# Side-chain choices for a nanobody against a peptidase M41 domain

The nanobody covered a mostly helical surface of a peptidase M41 domain-containing protein from Planctopirus, where leucines, isoleucines and aromatic rings lay among charged side chains. Every structure here came from a prediction model, and every effect on binding was calculated from those structures, not measured.

Target sequence: MALSSDSERELTAYHEAGHIFVGILHGGRLKLASLEPEEDEGPRRFGDTTIAWRKSIRERSDFPLILCEVALAGPMAETIYSGDETHPAHVPQWQPDWRNALQMAERLMPDLRKQIEFLEDRCARLHRFLREDHHWTAIGDIADLLMCNDVVEHDDVIDLIQHWRR

Starting nanobody: QVQLQESGGGLVQAGGSLRLSCAASGSSIRIGNMGWYRQAPGKEREFVAAISILELTNYADSVKGRFTISRDNAKNTVYLQMNSLKPEDTAVYYCAVIGNVTDERDYWGQGTQVTVSS

This is the structural model for those sequences.
Amino acid sequence: MALSSDSERELTAYHEAGHIFVGILHGGRLKLASLEPEEDEGPRRFGDTTIAWRKSIRERSDFPLILCEVALAGPMAETIYSGDETHPAHVPQWQPDWRNALQMAERLMPDLRKQIEFLEDRCARLHRFLREDHHWTAIGDIADLLMCNDVVEHDDVIDLIQHWRR
Amino acid sequence: QVQLQESGGGLVQAGGSLRLSCAASGSSIRIGNMGWYRQAPGKEREFVAAISILELTNYADSVKGRFTISRDNAKNTVYLQMNSLKPEDTAVYYCAVIGNVTDERDYWGQGTQVTVSS
């Protein structure tokens, strides 16, 4: 059954909030996050999140693996929100995130099986991490901000984060 | 303003072990990525190990297999277990947060001396 336009917007907001939350915790700077305008016709749409990284972070040897975690954070936040635990490789809407994560893992791991095992481990860790109460509250606040303001920037999110207790 | 406090350094014989700790304070949110660097006399500061908030670890080649980084997120504390120590590991070890979440600044501890005798 196709989801309503409001339900699709919420799914997209939580998906993007996952990217934003994990990206910022790794020291990324949110350049732009937005949801598609409501005038889109399809129930399957993706938001847009752009994170910039300072040189000292981009030059880390493990930077591609950090990008894996950020890419998978969208699908994992959506999984928690919807309760649908389908493997992310099998969800068409998440193919760009899964593909990006694989490309990043491939840069450091030549064996495809090891790449997939790594991504699955990261998904399990993300699922546990994002579900912690104050983490999930922060993700919800970011999702609400996205739904209210179509476009969200770094300082908007930092203002929300600074009110966390831990 | 993040404050980092290292502990656990000291003098140890080659082949021995030490465990360094670094407690972070002054942050209203969890500290993301934490790491260890070291500086031997007359040398530049070099990377030793790092650990992400999701426990992704990275090590310098010179310490792989001998050192293990870990963290306790509830305490905002990172640990460096150093085994099979060599005289070449002698250095001041610094805890660091690179690109802190709220202010994007780098933070460094005061350092703790590790001396490995022959």

Residues are numbered sequentially along each chain, not by an antibody scheme. Initially, the binder's CDR1 loop lay against the target's Ile161 and Trp164, CDR2 against Phe118, Leu126 and Phe129, and CDR3 against Ile24 and Leu25. Each variant was made from, and compared with, the template, meaning the best design so far.

## 1. Position 33

Arginine in place of Asn33, in CDR1, sent computed binding sharply down. Asparagine had hydrogen-bonded to the target's His26. The variant could not be placed reliably, so repulsion from the target's nearby Arg60 was only a possible explanation.

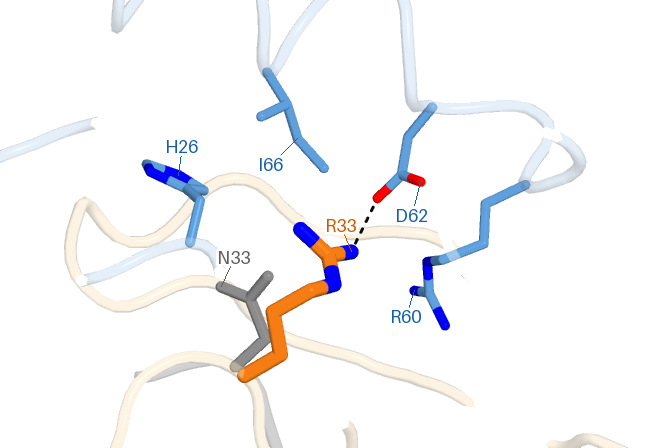
Arginine in place of Asn33 near the target's His26 and Arg60, with the old side chain gray, the new one orange and target residues blue. In every panel, a dashed line is a polar contact in that particular model; some don't hold up in repeat predictions, and the text doesn't count them.

## 2. Positions 29, 54 and 101

With arginine in place of Ile29 and isoleucine in place of both Leu54 and Val101, computed binding dropped steeply. The original residues, one per CDR, had all rested on hydrophobic target side chains. No dependable complex emerged, and the substitutions could not be judged separately.

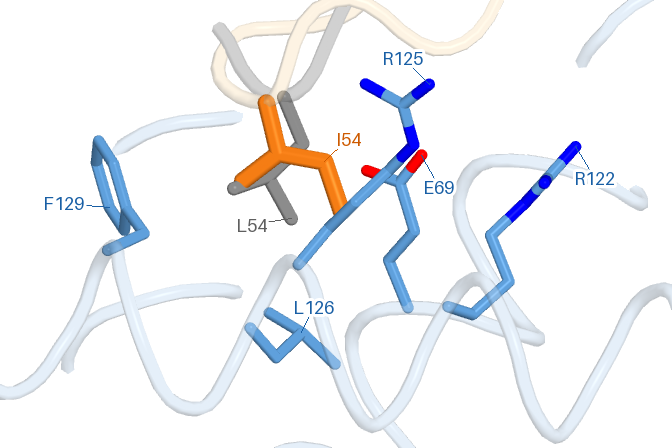
Isoleucine in place of Leu54 beside the target's Glu69, Leu126 and Phe129.

## 3. Position 105

Tryptophan in place of Arg105, in CDR3, lowered computed binding greatly. Both side chains only grazed the target's Arg54, but the nanobody shifted, pulling its Val101 off the target's Ile24 and Leu25. The harm was probably indirect.

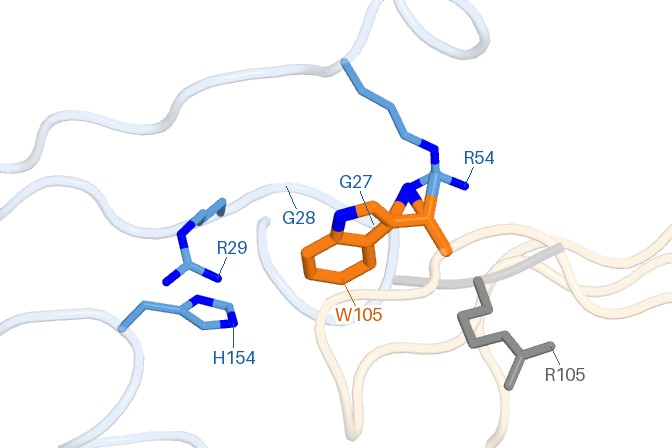
Tryptophan in place of Arg105 near the target's Arg29 and Arg54.

## 4. Positions 30 and 100

Computed binding went up with serine in place of Arg30 (CDR1) and aspartate in place of Asn100 (CDR3). Serine gave up a salt bridge to the target's Glu132 but settled against Phe129, with a backbone hydrogen bond to His135. Aspartate paired with the target's Arg165, where asparagine had made no lasting contact.

The binder's Ser27 and Ser28 also gained hydrogen bonds, to the target's Arg165 and His134 respectively. Both substitutions entered the template.

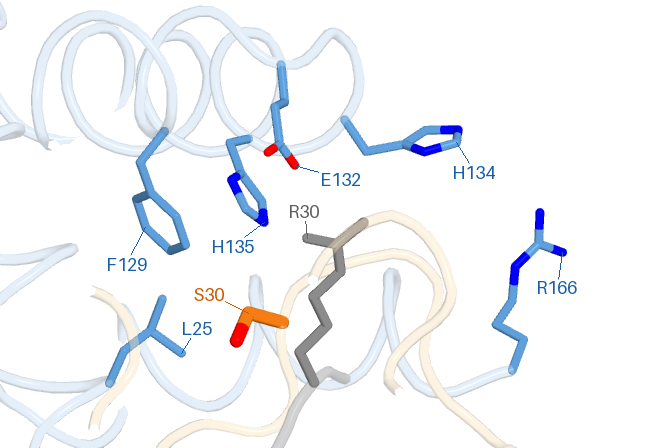
Serine in place of Arg30 among the target's Phe129, Glu132, His134 and His135.

## 5. Position 30

Methionine in place of Ser30 drove computed binding far down. It lay against the target's Leu25, Ile161 and Arg165 instead of Phe129 and His135, and the new CDR1 bonds to Arg165 and His134 disappeared. A small residue apparently let this loop sit better.

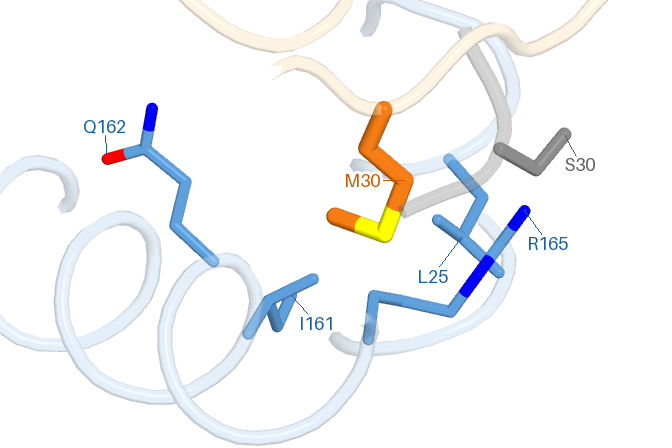
Methionine in place of Ser30, with the old binder laid onto the new pose, near the target's Leu25, Ile161 and Arg165.

## 6. Positions 29, 56 and 98

This variant carried valine in place of Ile29 (CDR1), tyrosine in place of Leu56 (CDR2) and phenylalanine in place of Ile98 (CDR3), and computed binding went down. As the nanobody moved, valine traded the target's His134, His135, Ile161 and Trp164 for Arg165. Tyrosine exchanged the target's Glu69 for Arg122, and phenylalanine reached Arg60. No single cause could be isolated.

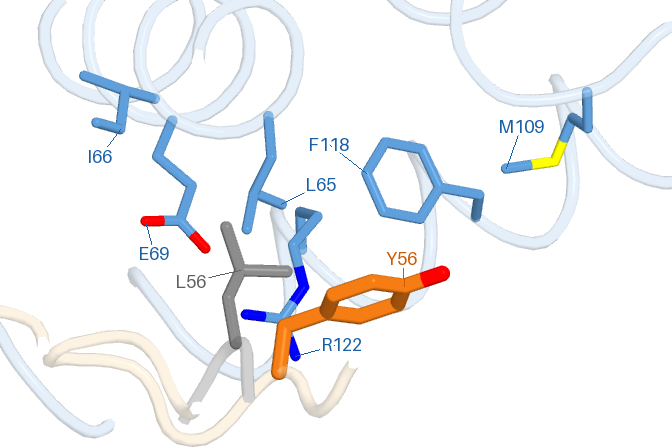
Tyrosine in place of Leu56 beside the target's Leu65, Phe118 and Arg122.

## 7. Positions 100 and 102

Asparagine in place of Asp100 and valine in place of Thr102, both in CDR3, brought computed binding down heavily. Valine still touched the target's Arg165, though no longer Gln162. Neutral asparagine lost the salt bridge to Arg165, a plausible cause, and CDR1's bonds to Arg165 and His134 vanished too.

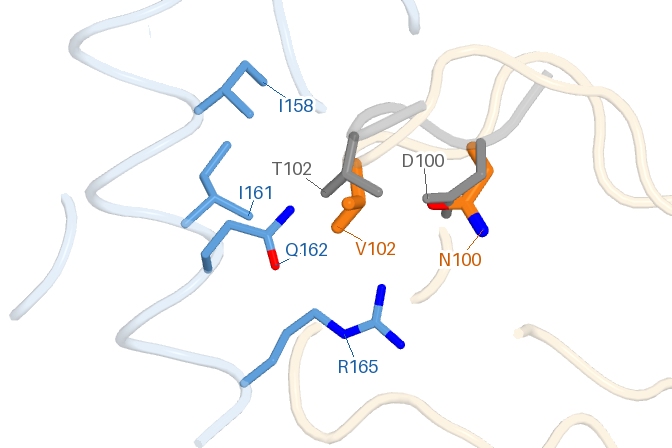
Asparagine in place of Asp100 and valine in place of Thr102, near the target's Gln162 and Arg165.

## 8. Position 58

Computed binding fell with glycine in place of Asn58, in CDR2. Asparagine had merely brushed the target's Ser61 and Asp62, so local contacts explained little. Glycine's flexibility may have contributed, since the nanobody repositioned and lost CDR1 contacts.

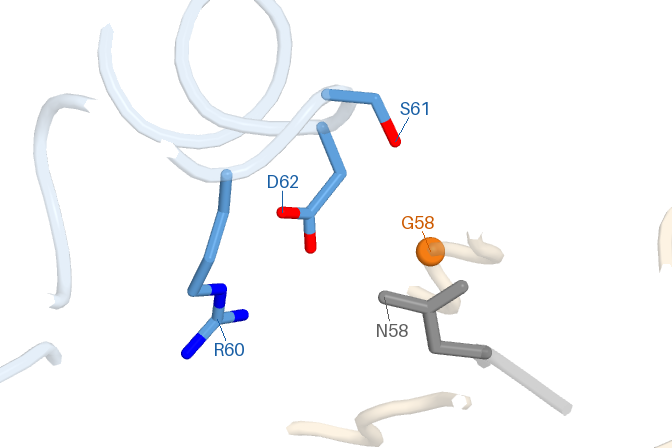
Glycine in place of Asn58 near the target's Ser61 and Asp62.

## 9. Position 33

Phenylalanine in place of Asn33 took computed binding down a long way. The ring replaced a hydrogen bond to the target's His26 with packing against His26, Arg60 and Ile66. Its bulk seemed to displace the nanobody, which lost the Ser27 and Ser28 hydrogen bonds described above.

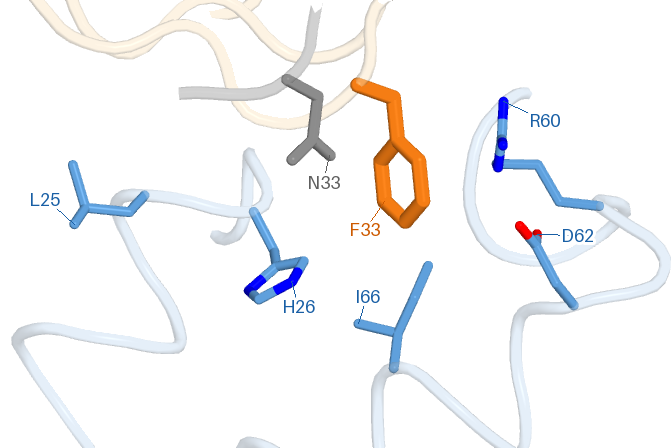
Phenylalanine in place of Asn33 among the target's His26, Arg60 and Ile66.

## 10. Position 28

Glutamine in place of Ser28, in CDR1, raised computed binding. It preserved the backbone hydrogen bonds to the target's His134 and Trp164, and swapped serine's side-chain bond to the Trp164 backbone for packing against that residue. Its greater reach probably helped, and this variant became the template.

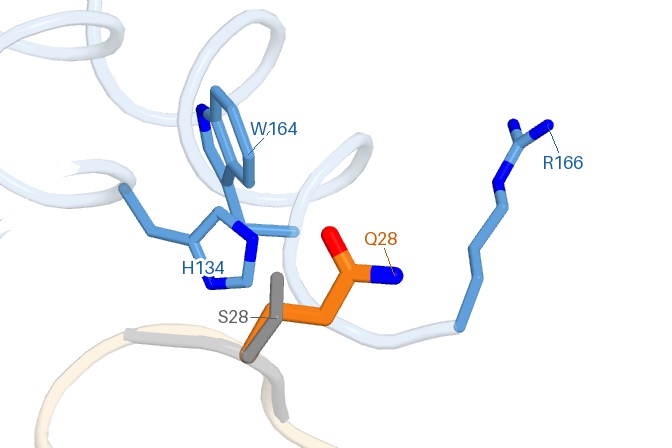
Glutamine in place of Ser28 beside the target's His134 and Trp164.

## 11. Positions 52 and 102

Given lysine in place of Ser52 (CDR2) and valine in place of Thr102, computed binding plunged. Valine kept threonine's contacts with the target's Gln162 and Arg165. Serine had scarcely met the target, whereas lysine paired with its Asp62 but approached the like-charged Arg60, a possible penalty. The binder's Gln28 also lost its backbone bonds.

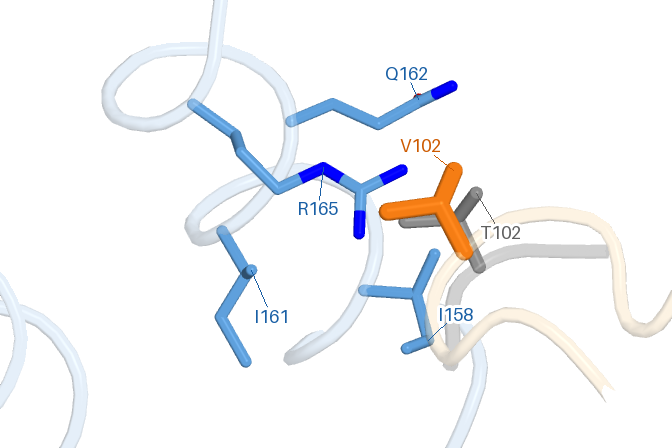
Valine in place of Thr102 near the target's Gln162 and Arg165.

## 12. Position 100

Alanine in place of Asp100 caused a large fall in computed binding. The salt bridge to the target's Arg165 disappeared, along with that arginine's bond to the binder's Ser27. This lone substitution echoed the asparagine variant, suggesting that the charge pair also steadied CDR1.

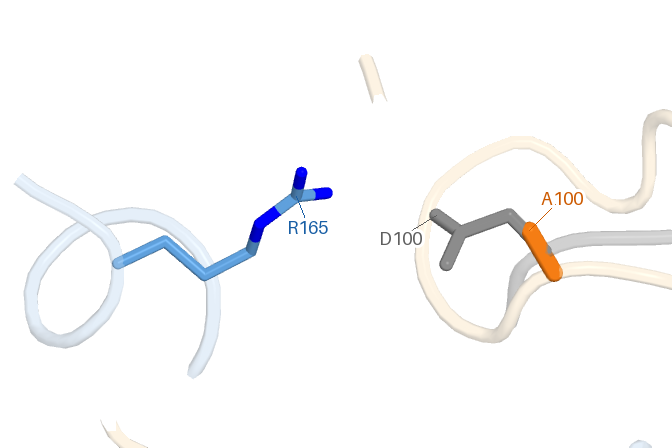
Alanine in place of Asp100 near the target's Arg165.

## 13. Positions 52 and 53

With aspartate in place of Ser52 and threonine in place of Ile53, both in CDR2, computed binding went far down. Aspartate brought negative charge close to the target's Glu69. The smaller, more polar threonine retained the target's Phe129 but lost Leu25 and His26. Either could have been costly.

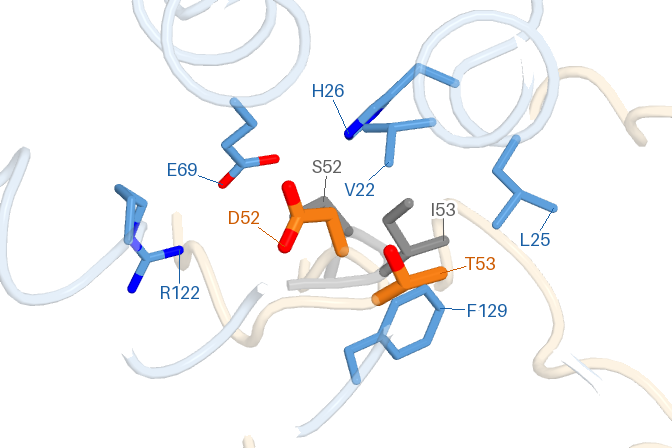
Aspartate in place of Ser52 and threonine in place of Ile53, near the target's His26, Glu69 and Phe129.

## 14. Positions 29, 55 and 99

Computed binding declined steeply with valine in place of Ile29, leucine in place of Glu55 (CDR2) and glutamate in place of Gly99 (CDR3). The shorter valine missed the target's Ile161, and leucine forfeited a salt bridge to Arg125. Glutamate formed a new one with the target's Arg54, which evidently did not compensate.

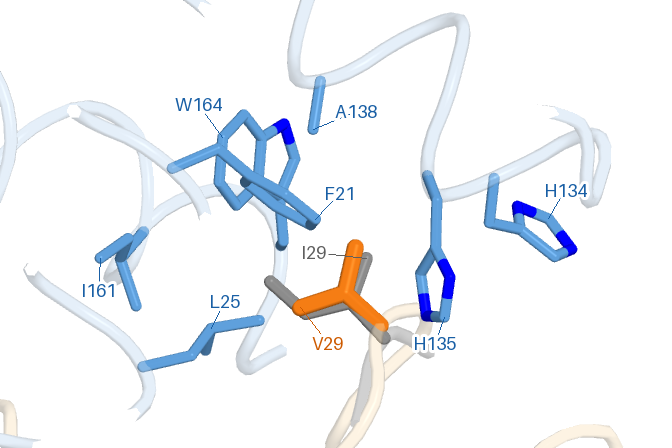
Valine in place of Ile29 among the target's His134, His135, Ile161 and Trp164.

## 15. Position 53

Tyrosine in place of Ile53 pushed computed binding sharply down. Like threonine, it held the target's Phe129 but lost Leu25 and His26, and this time the nanobody shifted. Isoleucine's size and nonpolar shape appeared to fit better than either replacement.

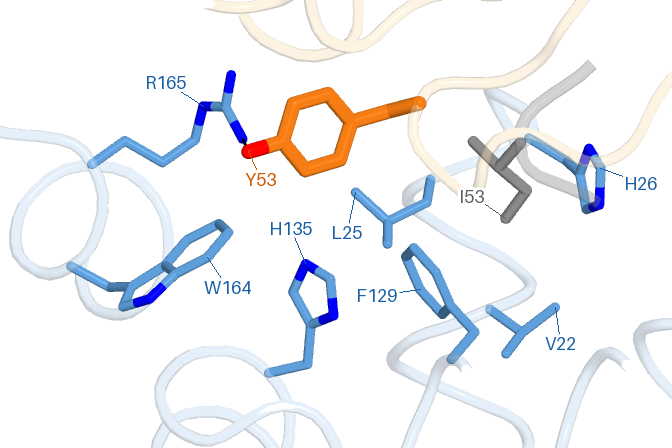
Tyrosine in place of Ile53 near the target's Leu25, His26 and Phe129.

## 16. Positions 33, 52 and 102

Glutamate in place of Asn33, threonine in place of Ser52 and valine in place of Thr102 moved computed binding up. Where asparagine had by now made only glancing contact, glutamate formed a salt bridge with the target's Arg60, a pairing unavailable to arginine or phenylalanine. Threonine leaned on the target's His26 without adding charge, and valine retained Gln162 and Arg165. All three were carried forward, with their individual contributions unresolved.

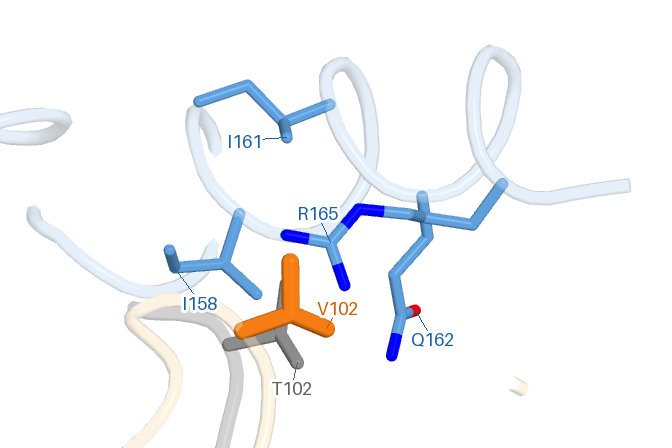
Valine in place of Thr102 beside the target's Gln162 and Arg165.

## What the target asked of a binder

Variant 16 was the best overall, with a confidently modelled interface and computed binding far above the start. It had acquired Gln28, Ser30, Glu33, Thr52, Asp100 and Val102.

Final nanobody: QVQLQESGGGLVQAGGSLRLSCAASGSQISIGEMGWYRQAPGKEREFVAAITILELTNYADSVKGRFTISRDNAKNTVYLQMNSLKPEDTAVYYCAVIGDVVDERDYWGQGTQVTVSS

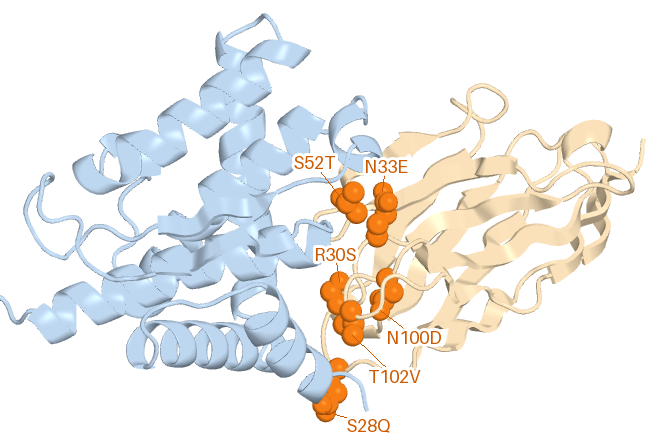
The final complex, with the target pale blue, the binder pale orange and side chains differing from the start as orange spheres.

The predictions favored acidic binder residues facing target arginines. Asp100 opposite Arg165 had the clearest support, while Glu33 opposite Arg60 and Glu55 opposite Arg125 were altered only in combinations or, at position 33, outperformed by no other residue tried. In CDR1, they favored glutamine at 28 and a small serine at 30, with Ile29 between them, holding the loop against the target's His134, His135 and Trp164.

In CDR2, the preferred designs kept aliphatic Ile53, Leu54 and Leu56 on the target surface formed by Leu25, Phe118, Leu126 and Phe129, with a small, neutral residue at 52. The predictions argued against long side chains at 30, arginine at 33, glycine at 58 and aromatic rings at 33, 53 or 105. Charge at 52 appeared only in poorer combinations, and new contacts generally failed to pay when CDR1 lost its hydrogen bonds.